How does a binder hold on to a surface crowded with acidic side chains? Carboxylates are costly to pull out of water unless hydrogen bonds or positive charges await them. This site on a bacterial galactosyldiacylglycerol synthase sets an acidic loop beside a patch of aromatic and aliphatic residues, so the binder, a nanobody, has to suit both. All structures here are computer models, and the effects on binding are predicted from them, not measured.

Target: MEVRISDKATGASIGSVSREEFQFLVNQLEEESSTDADYFIDTATIDMLEDNGGSAMLVAILRAAVGESEGIDISWQQT

Starting nanobody: QVQLVESGGGLVQAGDSLRLSCAASGRTVSSYAMAWFRQAPGKEREFVAAISWRGGFTYYADSVRGRFTISKDNAKNTVNLRMNSLKSEDTAIYYCAAASENELDPDKQEEVADYWGQGTQVTVSS

Co-folded model of the target and the binder:
Amino acid sequence: MEVRISDKATGASIGSVSREEFQFLVNQLEEESSTDADYFIDTATIDMLEDNGGSAMLVAILRAAVGESEGIDISWQQT
Amino acid sequence: QVQLVESGGGLVQAGDSLRLSCAASGRTVSSYAMAWFRQAPGKEREFVAAISWRGGFTYYADSVRGRFTISKDNAKNTVNLRMNSLKSEDTAIYYCAAASENELDPDKQEEVADYWGQGTQVTVSS
């Protein structure tokens, strides 16, 4: 496991992703966002990730982290 | 289609900082995933750092993480490597690379890189 994903506002760990899962996020989120390194993840974003072939593990940890909220900002750190 | 020219290398002492710059011409750096590689004499070329198309994602080799920072300057059309706390082990020729794929994985980035600069020498004396 190479990259830890966290909720930016709380600092809580969402989970760790493989290098391949991290690269998938790069490809999906950078094309969606045009502005900065802070990425807002909501249900629509997760649905897109799943539709575009996101791993079951990646989708599951993001859905659990968003829960019933409007969405979360995520941050990452290499480990 | 894009030409890359590195600059900023030189001779420094251990513990010093240095900033490398990679100037791109022909195309904007925002169209490429950019990376720095380095090669010491007698060793294989190794990945140092990569930055995504728009600069929102970065990835570093373990040996430099926490000491080096890759960044893009769209106004100057450059990719930069700020190197802090330099060690003798950082002595190498540093190469800038550009890939059309938004690839940050160390192993794949080298494989997909379409353009390479000529390199700039960094020498760290102890």

Numbering is sequential along each chain, with no antibody scheme. At the start, the nanobody's CDR2 loop surrounds target E30 with hydrogen bonds and rests F57 on the hydrophobic patch, while CDR3 meets the helix bearing target R19 and Q23. Each mutant of the nanobody is built on the best design so far, called the template, and compared with it.

Is the T58Y+E103Q mutant predicted to bind more tightly than the starting design?

Yes, more tightly, and it becomes the template. In CDR2, Y58 only grazes target F22 and Q78, as threonine does, and in CDR3, Q103 keeps the contact with target Q23. Framework R65 gains a contact with target T79. Shedding a negative charge near an acidic target may help, but neither mutation can be credited alone.

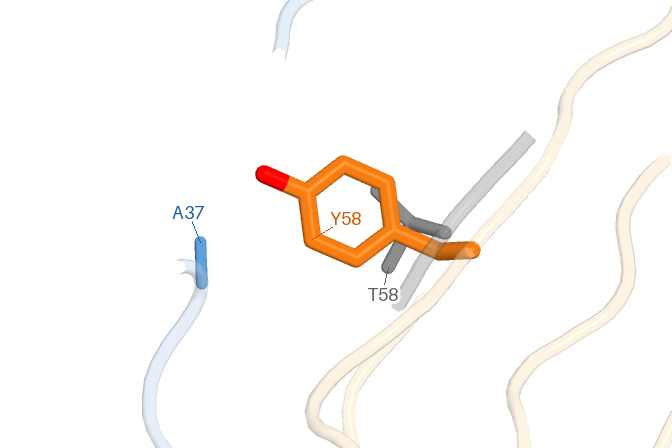
T58Y near target A37, with the old side chain gray, the new one orange and target residues blue. The close-ups each come from a single predicted structure, whose polar contacts are dashed; the text follows the consensus of the predictions, so the two can differ.

How would you describe the predicted impact of R54Y+D105Q on binding?

Strongly negative, most likely. In the template, R54 lies against target E30 and S34, and D105 forms a salt bridge with target R19. The mutant cannot be placed reliably on the target, so there are no new contacts to show which change is responsible.

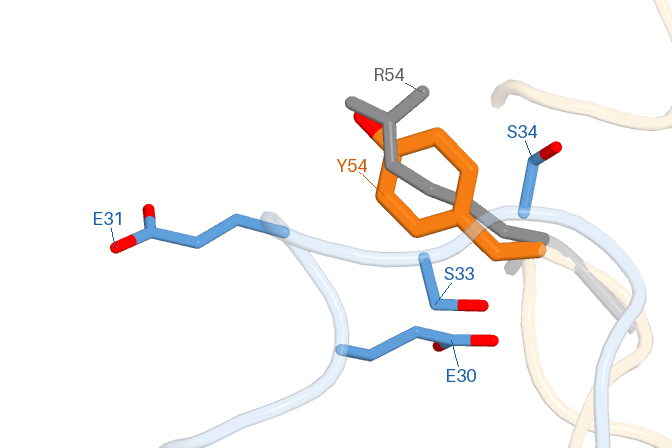
R54Y laid onto the template's pose, near target E30, E31, S33 and S34.

Is Y58P expected to harm binding?

Yes, severely. Binder Y58 has little direct contact with the target, yet with proline there no dependable binding pose emerges. Proline restricts the backbone and removes an amide hydrogen, so it may distort the segment that presents binder F57 and Y59.

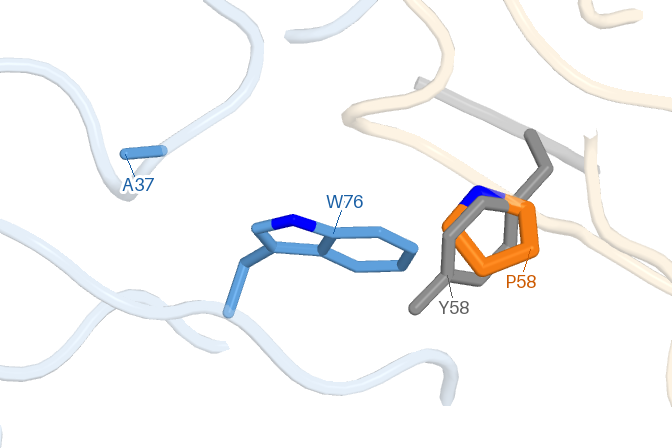
Y58P with target A37 and W76.

Would the G56H mutant bind less well than the template?

No, it is predicted to bind about as well, and the template stays. Histidine keeps glycine's backbone hydrogen bond to target E30, leans on target T35, D36 and Y39, and hydrogen-bonds to Y39 and the D36 backbone. There is evidently room for a side chain, though these added contacts bring no clear gain.

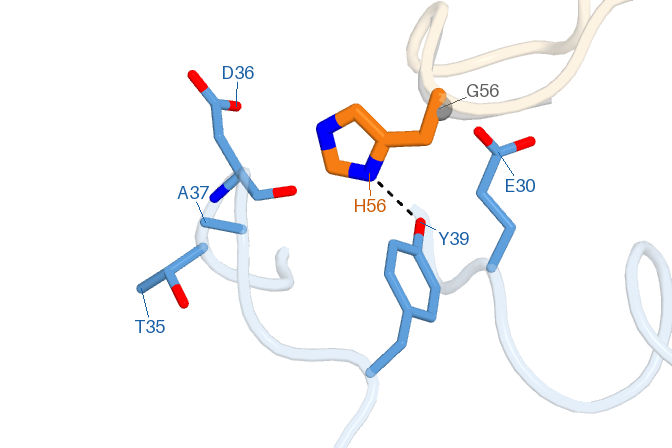
G56H among target E30, T35, D36, A37 and Y39.

Does W53R bring about stronger predicted binding?

Yes, stronger binding is predicted, and R53 joins the template. This CDR2 position keeps its backbone hydrogen bond to target E30 and adds a salt bridge with target E31, which tryptophan cannot make. Elsewhere, binder Y58 gains contact with target W76 and binder Y59 loses target M1. Pairing a positive charge with the acidic loop is a plausible source of the gain.

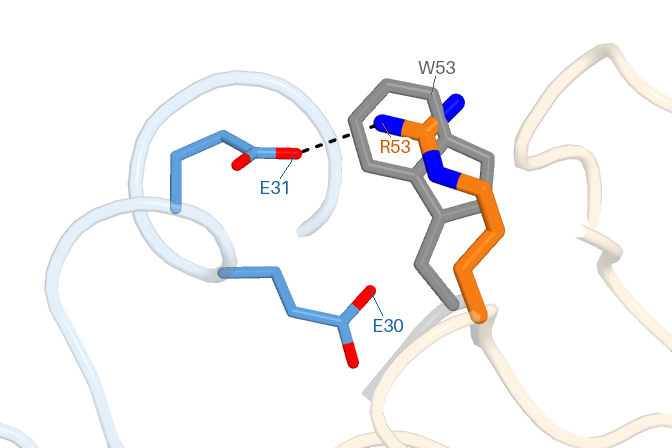
W53R beside target E30 and E31.

Does the D105Q mutant bind more tightly in the model?

No, about as tightly, so D105 stays. Glutamine trades the salt bridge with target R19 for packing against target R19 and Q23, and binder D107 loses its own bridge to R19. These charge pairs therefore seem replaceable, at least when other contacts take over.

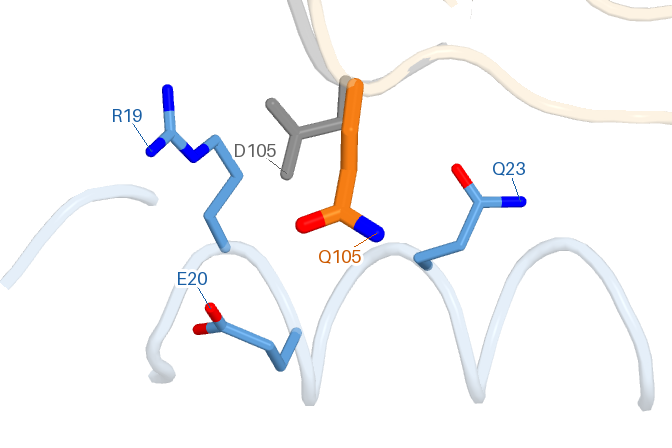
D105Q with target R19, E20 and Q23.

What impact is R53W+F57L expected to have on binding?

A large negative one. Restoring tryptophan removes the salt bridge with target E31. Leucine touches the same target residues as phenylalanine (F22, V26, E30, Y39 and W76), but binder G55 and G56 lose their backbone hydrogen bonds to E30, while binder R54 gains contacts with target T35, D36 and Y39. The smaller side chain may let CDR2 shift, although its effect is not isolated.

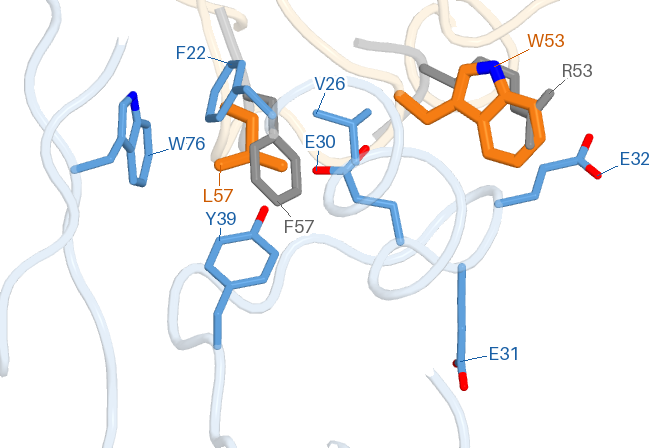
R53W+F57L with target F22, V26, E30, E31, Y39 and W76.

Is R54H likely to be harmful to binding?

No, it is predicted to be neutral, and it is not carried forward. Histidine keeps the backbone hydrogen bond and packing with target E30, losing only arginine's hydrogen bond to the backbone of target S33. A full positive charge appears unnecessary at this position.

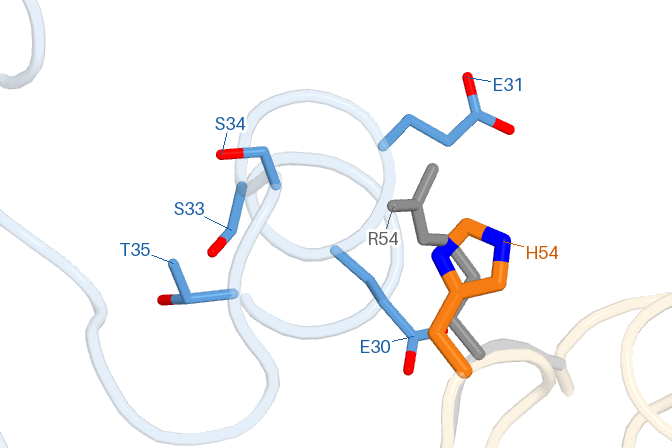
R54H near target E30, E31, S33, S34 and T35.

Would the R54Y+G56D mutant bind less well than the template?

No, it is predicted to bind better, and both mutations are kept. Binder Y54 gives up the bond to target S33 but lies along target E30, E31 and E32. Binder D56 fills space beside target E30, A37 and Y39 and hydrogen-bonds to Y39. Both positions retain their backbone bonds to E30.

The closer fit may outweigh the like charges now neighboring each other, binder D56 with target E30 and binder D105 with target E20. Since R54Y fares badly alongside D105Q on an earlier template, its value may depend on the surrounding sequence.

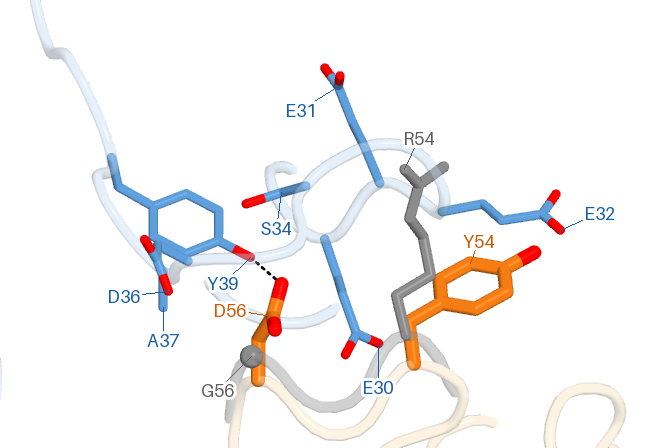
R54Y+G56D with target E30, E31, E32, A37 and Y39.

Does Y59M+D107G lead to stronger binding?

No, predicted binding weakens greatly. In CDR2, methionine keeps tyrosine's contacts with target F22 and Q78 but not R19, and in CDR3, glycine loses the salt bridge to that same arginine. Binder Y54 also parts from target E32, and binder Q103 from target Q23. Releasing R19 from both loops at once may loosen the wider interface.

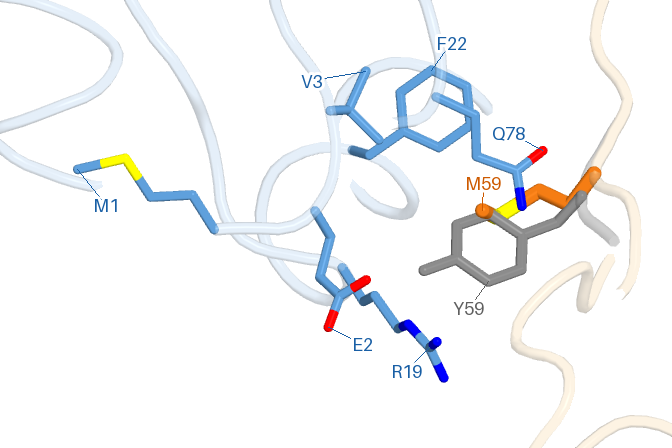
Y59M with target M1, E2, V3, R19, F22 and Q78.

Is the Y58F+Y59Q mutant computed to bind more tightly than the template?

No, far less tightly. In the template, Y58 rests on target W76, and Y59 on target R19, F22 and Q78. The mutant lacks a hydroxyl at the first position and a ring at the second, and its placement is too uncertain to say which loss matters.

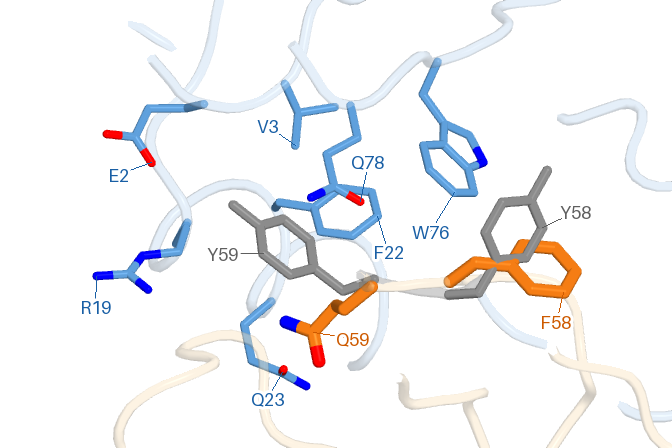
Y58F+Y59Q laid onto the template's pose, near target R19, F22, W76 and Q78.

How would you describe the modelled effect of D56T+Y58G on binding?

Very negative, most likely. Threonine preserves the hydrogen bonds to target E30 and Y39 and removes the charge repulsion, though its packing moves from target E30 and A37 to S34. Glycine loses the contact with target W76. That loss, or a more flexible CDR2, could explain the result, but the mutations are not tested separately.

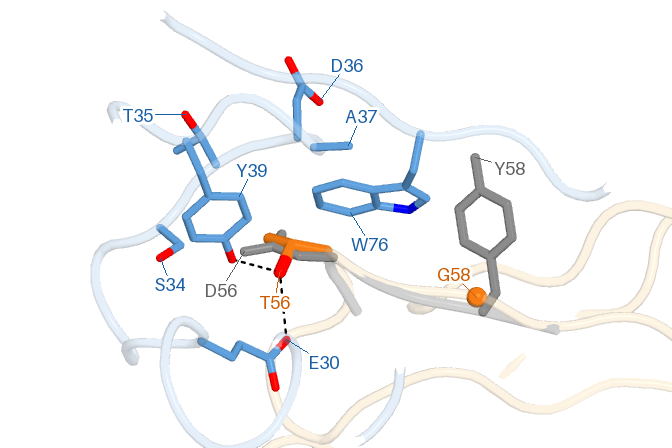
D56T+Y58G with target E30, S34, A37, Y39 and W76.

Is D56M+F57Y predicted to be harmful to binding?

Yes, very harmful. Methionine still touches target E30 and Y39 but loses aspartate's hydrogen bond to Y39. Binder Y57 stays on target F22, V26 and W76 while losing E30 and Y39. Its added hydroxyl may fit poorly in this hydrophobic patch, and the missing hydrogen bond may also contribute.

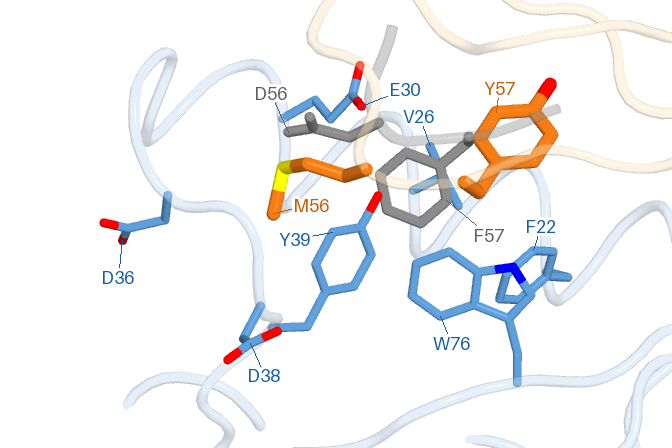
D56M+F57Y with target F22, V26, E30, D36, Y39 and W76.

Would the Q103Y+D107E mutant be expected to bind less well than the template?

Yes, less well. Binder Y103 still lies against target Q23, and binder E107 still pairs with target R19, while binder Y59 picks up target M1. Both new side chains are larger, but the contacts do not explain the decline.

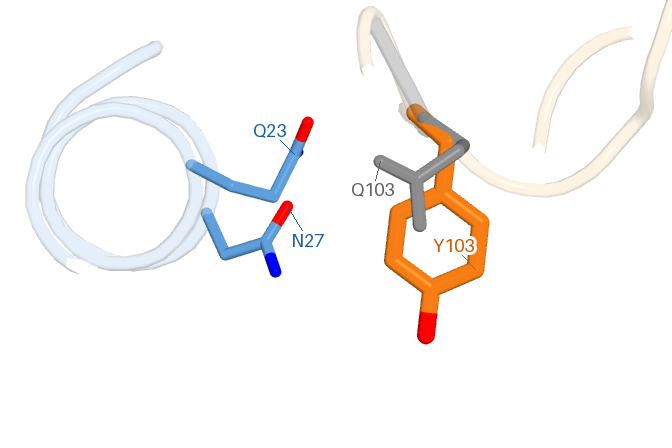
Q103Y beside target Q23 and N27.

Does Y58F+N102D bring about stronger binding?

No, predicted binding falls sharply, and no trustworthy pose is found. In the template, Y58 touches target W76, while N102 in CDR3 hydrogen-bonds to target E30 and, through its backbone, to target Q23. Aspartate would replace a hydrogen-bond donor with a negative charge next to E30. That is a plausible cause, though Y58F also appears in another failing mutant and cannot be cleared.

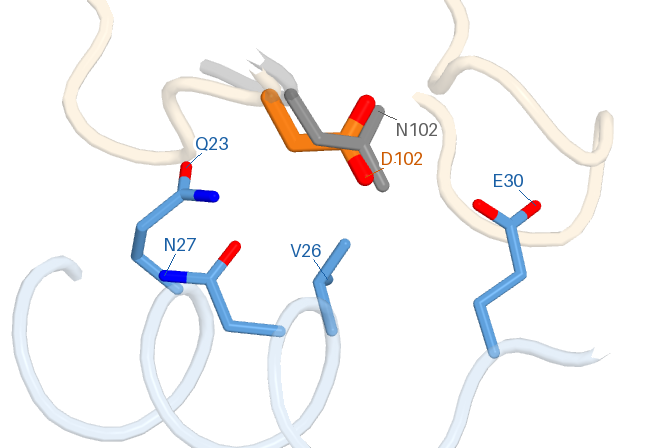
N102D laid onto the template's pose, near target Q23, V26, N27 and E30.

Is the S52N+D56F mutant predicted to hold the target more tightly?

No, much less tightly. The template's S52 hydrogen-bonds to target E30, and its D56 to target Y39. Larger side chains at both CDR2 positions may crowd the loop around E30, but the model settles on no clear arrangement that could confirm this.

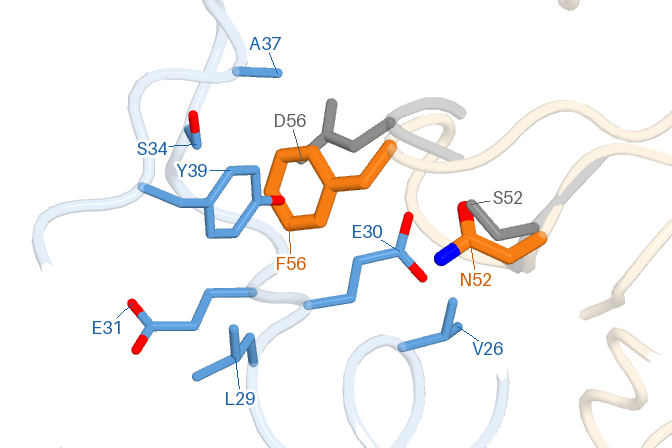
S52N+D56F laid onto the template's pose, near target V26, L29, E30, A37 and Y39.

What is the expected impact of Y59K+D107L on binding?

Strongly negative, with no credible pose. Binder Y59 and D107 both contact target R19 in the template. The mutations would put a positive charge near that arginine while removing an acidic partner, and would take a ring away from target F22. Any of these could contribute.

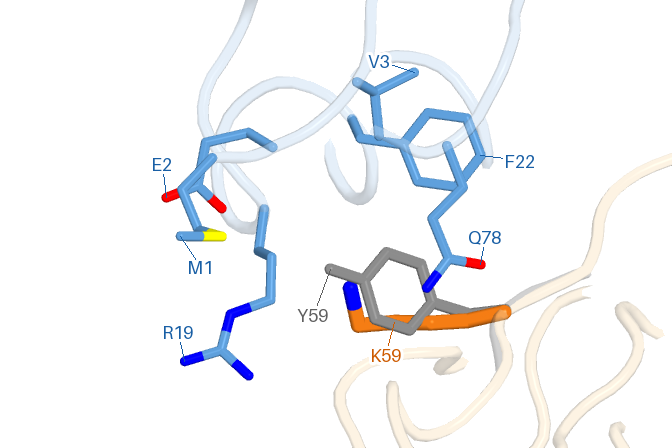
Y59K laid onto the template's pose, near target M1, R19, F22 and Q78.

Is S52R+P106N likely to harm binding?

Yes, the predicted harm is large, and the mutant's position on the target is unresolved. In the template, S52 bonds to target E30 and P106 rests against target R19. Arginine may be too bulky for serine's place despite its favorable charge, and losing proline may relax CDR3.

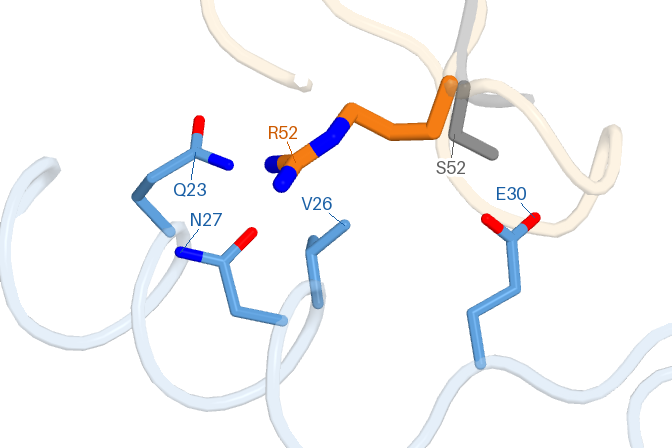
S52R laid onto the template's pose, near target Q23, V26, N27 and E30.

Which design comes out best overall?

It is the nanobody carrying W53R+R54Y+G56D+T58Y+E103Q. It is predicted to bind far better than the starting design, and its interface is modelled with confidence.

Final nanobody: QVQLVESGGGLVQAGDSLRLSCAASGRTVSSYAMAWFRQAPGKEREFVAAISRYGDFYYYADSVRGRFTISKDNAKNTVNLRMNSLKSEDTAIYYCAAASENQLDPDKQEEVADYWGQGTQVTVSS

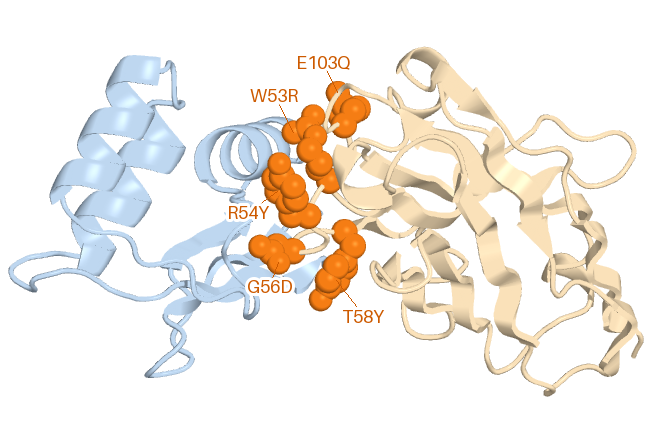
The whole final complex, with the target pale blue, the binder pale orange and the side chains that differ from the start as orange spheres.

What does this target want from a binder?

The predictions favor a cradle of hydrogen-bond donors around target E30, built from a small S52, a neutral N102 and the backbone of binder positions 54 to 56. Next to it they favor aromatic side chains: binder F57 on target F22, V26, Y39 and W76, binder Y58 against W76, and binder Y59 across target R19, F22 and Q78. Framework Y60 and R65 hold target Q78, and CDR3 covers target R19, Q23 and V26, where the charge on binder D105 appears dispensable.

The room for change lies mainly along the acidic loop. Arginine is favored over tryptophan at binder position 53, although its bridge to target E31 is not among the final model's contacts. Binder Y54 and D56 are favored as a pair, as are Y58 and Q103.

The predictions argue against proline at binder position 58. With less certainty, because the evidence comes from paired mutations, they also discourage bulk at 52, a negative charge at 102, replacing the aromatic residues at 57 to 59, and stripping target R19 of its CDR2 and CDR3 partners together.